# Nanobody mutations against a CarD family transcriptional regulator

The target is a CarD family transcriptional regulator from Eubacteriales.

Target sequence: MYTVGEKVAHPMHGAGVIEQILPREEGGKERLFYLLRLCVGSMTLLLPCDSCGAVGLRPTVSREEAQNLLDSLEEIPVCQEGNWNQRYKDNMQRIRSGDLEQVAVVIRSLRRRDGQKNLSTGERKMLSSAKKILVSELSLVLEQDYGQIEHIVEKTLV

Starting nanobody, numbered sequentially along the chain: QVQLVESGGGLVQAGGSLRLSCAASRRTSDIYAMAWFRQAPGKEREFVAKIRWLIGRTTYGDSVKGRFTISRDKGKNTVYLQMDSLKPEDTAVYYCAAQLRFSTSLDSDDFDYWGQGTQVTVSS

A model of the two together, with the target as the first chain:
């Protein structure tokens, strides 16, 4: 399914690279695992190859798509419709969609809200996670410094 | 309110090429994607191609993959369909469509605005 060296995105941990495919024995059965090296935190994850769909693992966007998104951050809409519960559910759904444009919508919407009212603890964690997902994937794909991409995102998605 | 105006249709011999254009009436940051659909007489409307407005990702129907190319020019608010290696079965009215909301569906019901269509006729 994925090959060694392939760039992928984890819905919770952000972007990384398939470093190895390893057999492991679990419960008397041999099972294949991806060893995923994350961009953020110098960490690796060991993910069963047969569980990646359920986890939401996906290929990264292309380099061209990443550059287009980075160049178009000012065009990302703000979505703040509904009460707190509806907004939270909508934003979680956007993050889970695996669509970086929708992840950017979450970032901009929450930052706009934060400028109006303080975010809840759950919203602040969601904002932090969404930023990690977007910045790690753009940084990995564009091969640009994480801090530089983070700065652009922080300056633009407000 | 987005108005879509198609142009570039016409008569062409099999194996030939045409380029369709679709201009949007306003600059909108709320367009998620633009697409082309086609409808031959007596048939249901068929998905042809879609392009993500901001990121440029493209999707093609199986019958046109490898022969048609969708592109866009954000500065001109215009989407294009380059049609190469045309076949008589490509004969149809081609419609431009705009999608304002995120959707992975290619169903025509998920597109919010439609042009009036332009006729493409491919003679054998």
């Amino acid at each position: 399914m994925y090959t060694v060296g392939e760039k992928v995105a984890h819905p919770m941990h952000g972007a990384g690279v398939i470093e190895q495919i390893l057999p492991r024995e679990e419960g008397g059965k041999e099972r294949l695992f991806y060893l995923l090296r994350l961009c953020v935190g110098s960490m690796t994850l060991l993910l069963p190859c047969d569980s990646c769909g359920a986890v939401g693992l996906r290929p990264t966007v292309s380099r061209e798509e990443a550059q287009n998104l980075l160049d178009s951050l000012e065009e990302i809409p703000v979505c703040q419709e509904g009460n707190w519960n509806q907004r939270y559910k909508d934003n979680m759904q956007r993050i889970r969609s695996g669509d970086l444009e929708q992840v950017a919508v979450v970032i901009r919407s929450l930052r706009r809200r934060d400028g109006q009212k303080n975010l809840s603890t759950g919203e602040r964690k969601m904002l932090s996670s969404a930023k990690k997902i977007l910045v790690s994937e753009l940084s990995l794909v564009l091969e640009q410094d994480y801090g530089q991409i983070e700065h652009i995102v922080e300056k633009t998605l407000v | 309110q987005v108005q879509l105006v198609e142009s570039g249709g016409g008569l062409v011999q099999a194996g030939g090429s045409l380029r369709l254009s679709c201009a949007a009436s306003r600059r909108t940051s709320d367009i998620y994607a633009m697409a082309w659909f086609r409808q031959a007489p007596g048939k249901e409307r068929e998905f042809v191609a879609k392009i993500r407005w901001l990121i440029g990702r493209t999707t093609y129907g199986d019958s046109v993959k490898g022969r048609f190319t969708i592109s866009r020019d954000k500065g001109k608010n215009t989407v294009y369909l380059q049609m190469d290696s045309l076949k008589p079965e490509d004969t149809a009215v081609y419609y431009c469509a705009a999608q304002l909301r995120f959707s992975t569906s290619l169903d025509s019901d998920d597109f919010d605005y439609w042009g009036q269509g332009t006729q493409v006729t491919v003679s054998s």

All structures and effects on binding described here are computed, not measured.

## CDR2 and the target's helical surface

The first mutant carries I55R. In the starting design, which serves as the template, I55 of the binder's CDR2 packs against the target's helical residues E65 and L69 and makes a backbone hydrogen bond with N68. The mutant is predicted to associate with the target far less readily than the template. The model cannot place it reliably, so its contacts are unknown. A long, charged arginine may be a poor substitute for a compact hydrophobic group beside L69, even with a glutamate nearby.

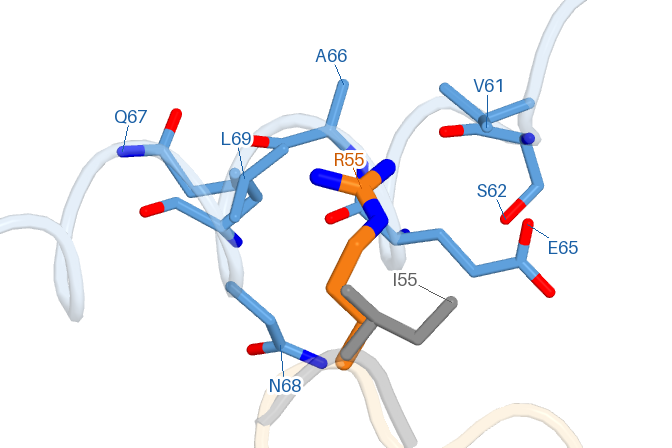
I55R laid onto the template's pose near target E65, N68 and L69, with the old side chain in gray, the new one in orange and target residues in blue. The close-ups each come from a single predicted structure, whose polar contacts are dashed; the description keeps to bonds found in a majority of the models.

The neighboring binder residue, L54, rests against target S72, E75 and E101. If L54F is made, the binder is expected to bind much worse. Phenylalanine touches the same residues, so the contacts do not explain the loss. Its broad, rigid ring may simply fit this spot poorly.

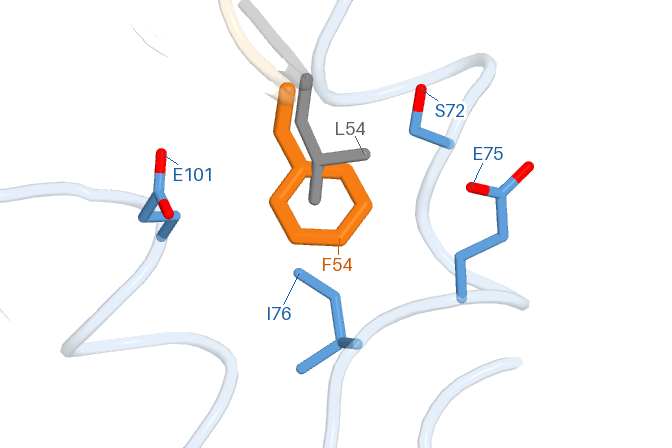
L54F with target S72, E75, I76 and E101.

Consider I55G together with F102Y. The first removes the side chain that lies on target E65 and L69, and the second adds a hydroxyl to a CDR3 ring that packs against target S97, D99 and Q102. Relative to the template, the predicted affinity is sharply lowered, and no dependable pose emerges. The effects cannot be separated, although losing the isoleucine is a plausible cause in view of I55R.

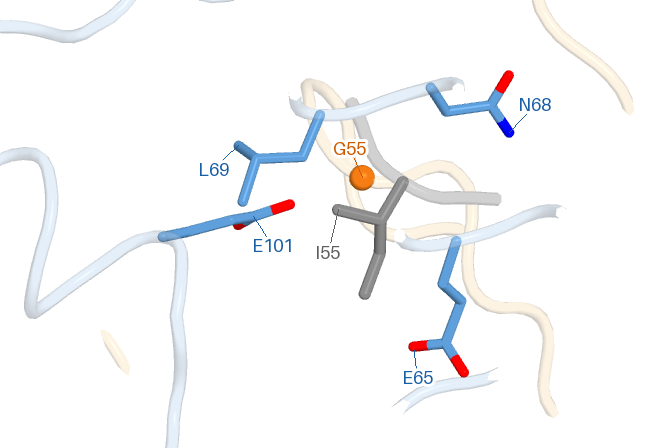
I55G with target E65, N68, L69 and E101.

R57, also in the binder's CDR2, lies along target E65 and forms a salt bridge with it. R57G makes the binder bind worse in the model. Glycine only grazes E65, and the loss probably reflects the removal of both the charge pairing and the packing that arginine supplies.

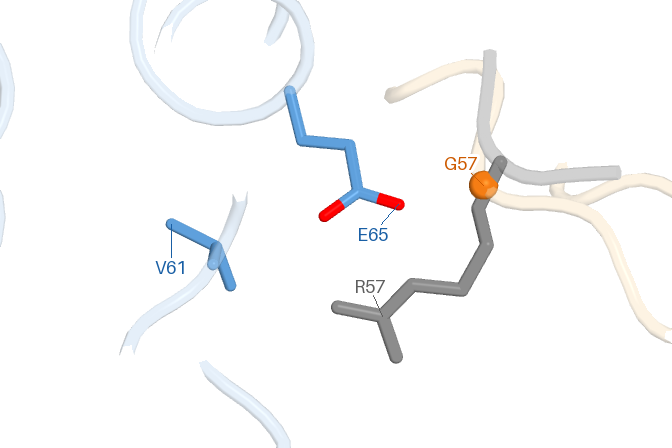
R57G with target V61 and E65.

G56R adds a side chain where the binder's glycine makes only slight contact with target N68. This variant is predicted to associate less readily than the template. R56 packs against N68 and binder L54 gains contact with target I76, but the framework residue K74 loses its hydrogen bond to target S72 and its salt bridge to E75. The added contacts may not compensate for this rearrangement.

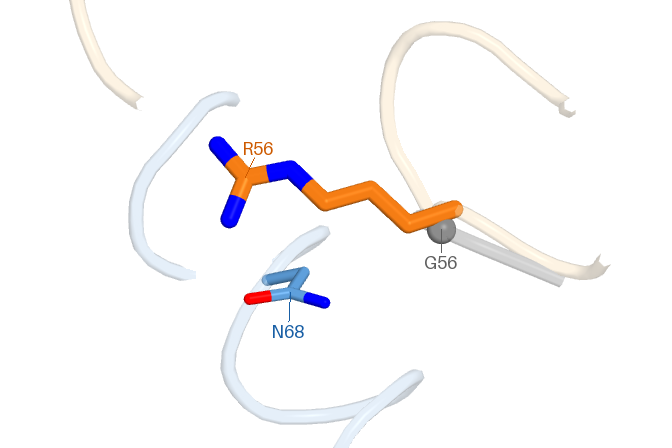
G56R with target N68.

The next mutant pairs S29G, at a CDR1 serine that just brushes target E75, with I55R, which again replaces the isoleucine on target E65 and L69. With both mutations made, the binder is expected to bind far worse, and its placement is uncertain. I55R does as much by itself, so little can be learned about S29G. The starting design remains the template.

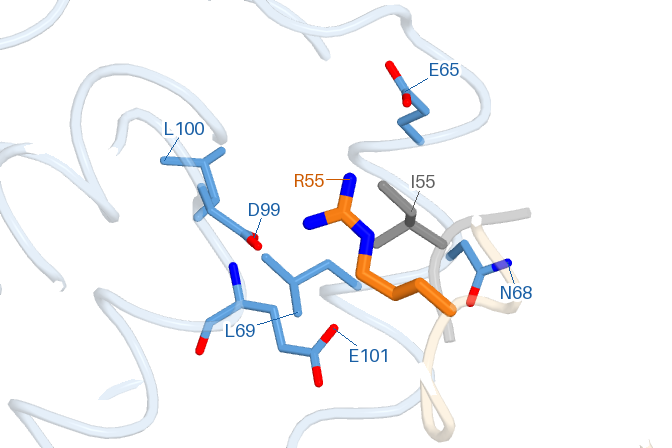
I55R from the double mutant, with target E65, N68, L69 and E101.

## Around target D99 and N68

Consider F102L, which exchanges the binder's ring on target S97, D99 and Q102 for a smaller aliphatic group. The predicted affinity is neither appreciably raised nor lowered. The pose shifts, however, and L102 lies on P77 in a target loop. Binder Y32 now packs against target D99, while binder R101 touches P77 and forms a salt bridge with target E101. These new contacts may offset the ones given up.

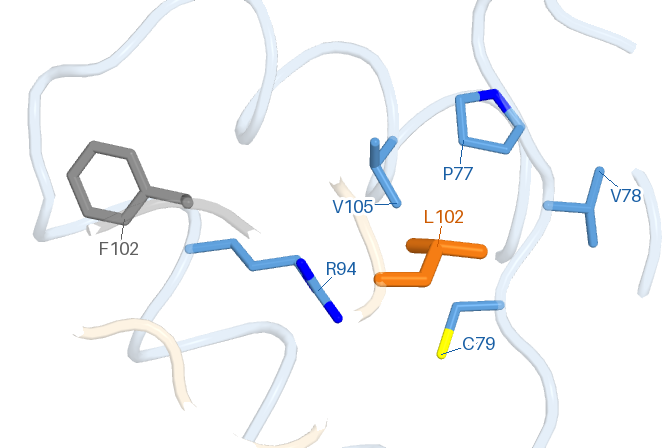
F102L with the template laid onto the new pose, near target P77, R94 and V105.

R52, in the binder's CDR2, forms salt bridges with target D99 and E101. R52L makes the modelled binding worse. Leucine scarcely reaches D99 and has no charge to offer, which suggests that this acidic patch needs a long, positive partner.

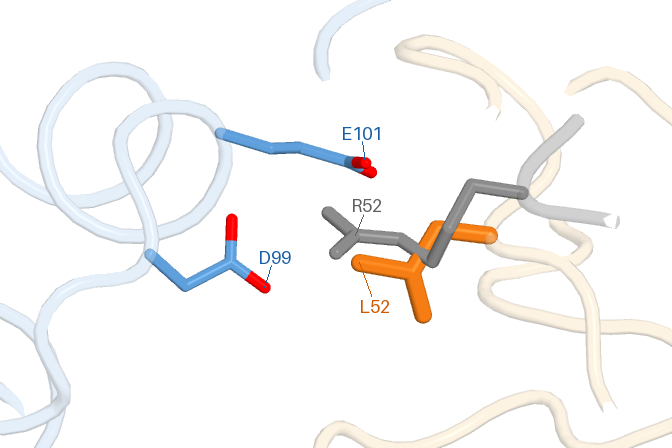
R52L with target D99 and E101.

F102I puts another aliphatic residue in place of the ring that contacts target S97, D99 and Q102. The variant is predicted to associate about as readily as the template. Again the binder shifts, with I102 against target P77 and V105 and binder T104 against target D90. As with leucine, the ring appears to be replaceable, but in a different binding arrangement.

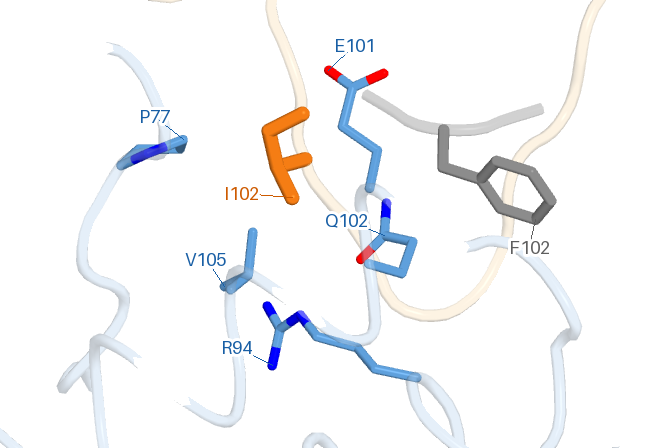
F102I with the template laid onto the new pose, near target P77, Q102 and V105.

G56L returns to the binder glycine that lightly touches target N68. If it is made, the binder is expected to bind about equally well. Leucine packs against N68, while binder K74 loses its salt bridge to target E75 but keeps its hydrogen bond to S72. The position evidently has room for a side chain, and the cost of G56R may stem from its charge or its greater disturbance of K74. None of the mutations so far is carried forward.

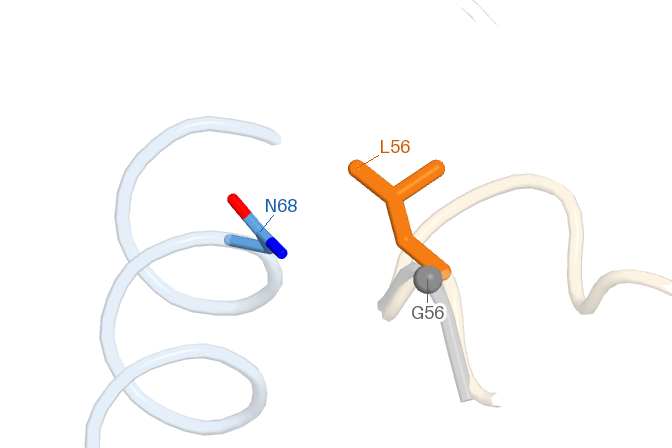
G56L with target N68.

## The surface around target E101

Consider L54I combined with F102Y. In the template, L54 contacts target S72, E75 and E101, and F102 contacts target S97, D99 and Q102. The predicted affinity is raised, and this mutant becomes the template. I54 keeps E75 and E101 but trades S72 for the hydrophobic L69, while Y102 keeps the partners of phenylalanine. Binder Y32 loses its hydrogen bond to target D99. Isoleucine's branching may suit the helix surface, or tyrosine's hydroxyl its polar surroundings, but neither mutation is tested alone.

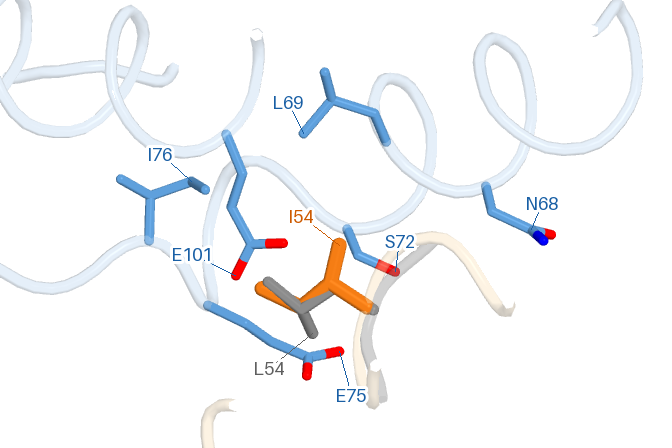
L54I with target L69, S72, E75 and E101.

In the new template, Y32 of the binder's CDR1 packs against target E101. Y32F makes the binder bind better in the prediction, and the mutation is kept. The ring still lies on E101, so the contacts offer no direct explanation. Because the hydroxyl had already lost its bond to D99, removing it may avoid the cost of shielding an unpaired polar group from water.

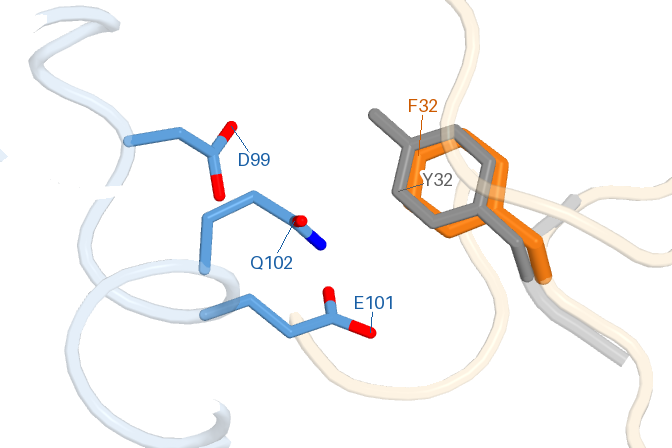
Y32F with target D99, E101 and Q102.

L100K alters a residue in the binder's CDR3 that has no persistent contact with the target. The variant is predicted to associate about as readily as the template and is not retained. Lysine makes no lasting contact either. A positive charge probably helps against this acidic surface only if it can reach a partner.

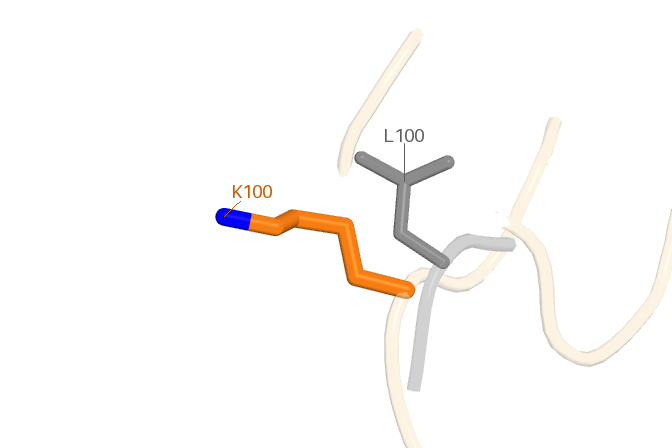
L100K, with no target residue near enough to be drawn.

D30, in the binder's CDR1, also lacks a steady target contact. If D30Y is made, the binder is expected to bind better, and this mutant becomes the template. Y30 packs against target P77 and hydrogen bonds to E101. Elsewhere, binder I54 gains contact with target S72, and I55 loses contact with L69. Tyrosine probably suits the site because its ring can lie on proline while its hydroxyl reaches a carboxylate. Removing a negative charge near the target's glutamates may help too.

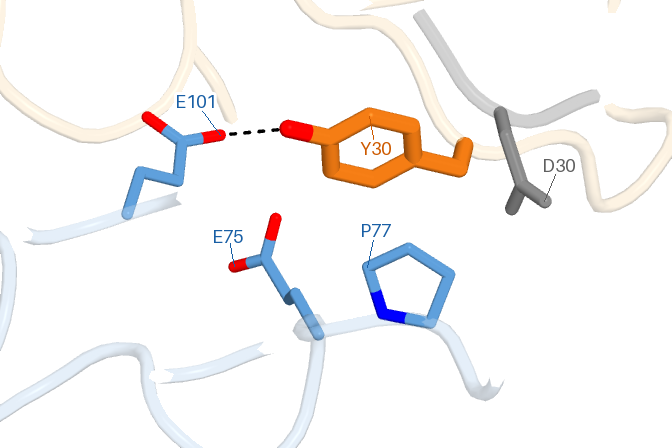
D30Y with target E75, P77 and E101.

## CDR1 and CDR2 at the acidic patches

Consider I55K, at the binder isoleucine that now packs against target E65 and retains the backbone hydrogen bond with N68. Relative to the template, the predicted affinity is greatly lowered, and the model finds no convincing pose. Arginine, lysine and glycine (the last in a double mutant) all give this result. The shape and hydrophobicity of isoleucine therefore seem to matter more here than a possible charge pairing with E65.

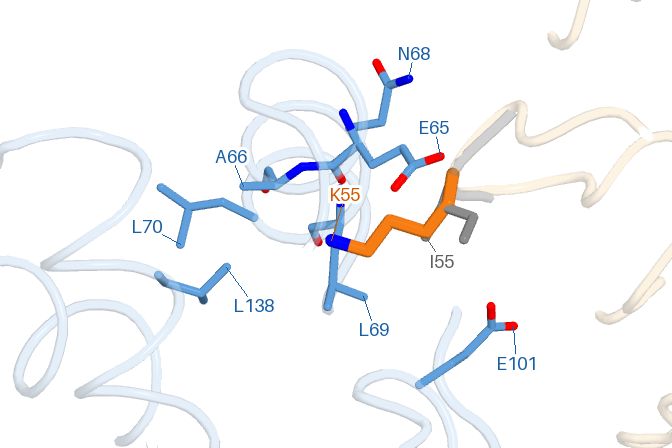
I55K laid onto the template's pose, near target E65, N68 and L69.

Y30G and G56E are made together, removing the binder's tyrosine from target P77 and E101 and replacing the glycine that skims target N68. The pair makes the modelled binding worse, and the template is unchanged. G30 has no stable contact, whereas E56 packs against N68. Binder I54 loses target S72, and binder K74 loses its salt bridge to E75. The missing tyrosine, the added negative charge or both could be responsible.

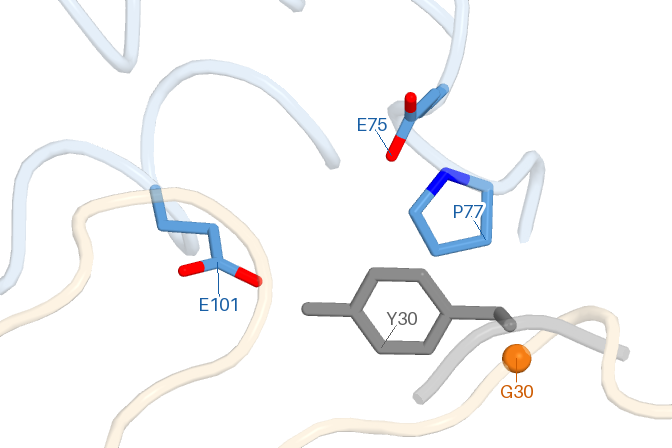
Y30G with target E75, P77 and E101.

R52E reverses the charge of the binder residue that forms salt bridges with target D99 and E101. This variant is predicted to associate far less readily than the template and is discarded. E52 sits close to both carboxylates. Binder R57 gains a salt bridge to D99, and I54 loses contact with target S72. The likely reading is that R52L only removes an attraction, whereas R52E replaces it with repulsion.

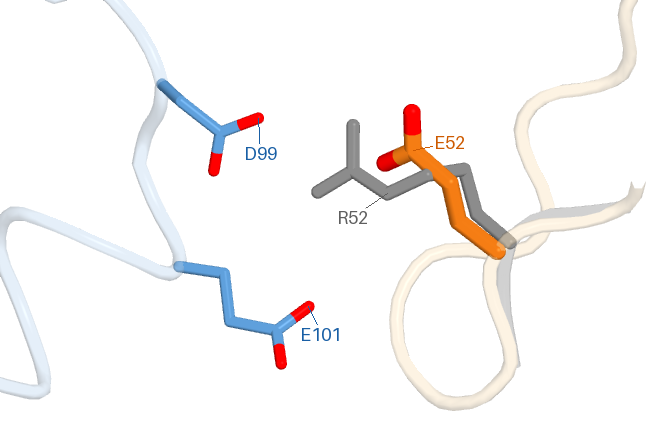
R52E with target D99 and E101.

## What the target asks of a binder

The best design carries D30Y, Y32F, L54I and F102Y. It is predicted to bind far better than the starting nanobody, and its interface is modelled with confidence.

Final sequence: QVQLVESGGGLVQAGGSLRLSCAASRRTSYIFAMAWFRQAPGKEREFVAKIRWIIGRTTYGDSVKGRFTISRDKGKNTVYLQMDSLKPEDTAVYYCAAQLRYSTSLDSDDFDYWGQGTQVTVSS

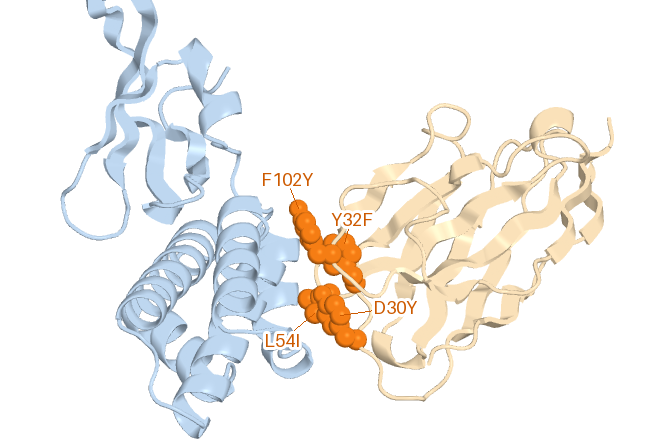
The final complex, with the target in pale blue, the binder in pale orange and the side chains that differ from the start as orange spheres.

The predictions favor positive charges placed directly against the target's carboxylates: binder R52 at D99 and E101, and R57 at E65. Framework K74 also bonds to target S72 and E75, although it is never mutated and its salt bridge is lost in G56L without evident cost.

Along the target's helical surface, they favor branched hydrophobic residues. Binder I55 lies on E65 beside N68, and I54 lies on L69, S72 and E101. Aromatic residues complete the interface, with Y30 reaching target P77 and E101, F32 resting on E101, and Y102 covering S97, D99 and Q102. The benefit of I54 and Y102 is seen only as a pair, and leucine or isoleucine at 102 matches the original phenylalanine in a shifted pose.

The predictions most strongly disfavor a negative charge at binder position 52, arginine or lysine at 55, and phenylalanine at 54. They also argue against giving up the arginine at 52 or 57, or adding one at 56. On this acidic target, a positive charge is favored where it meets a carboxylate without displacing a well-fitted hydrophobic side chain.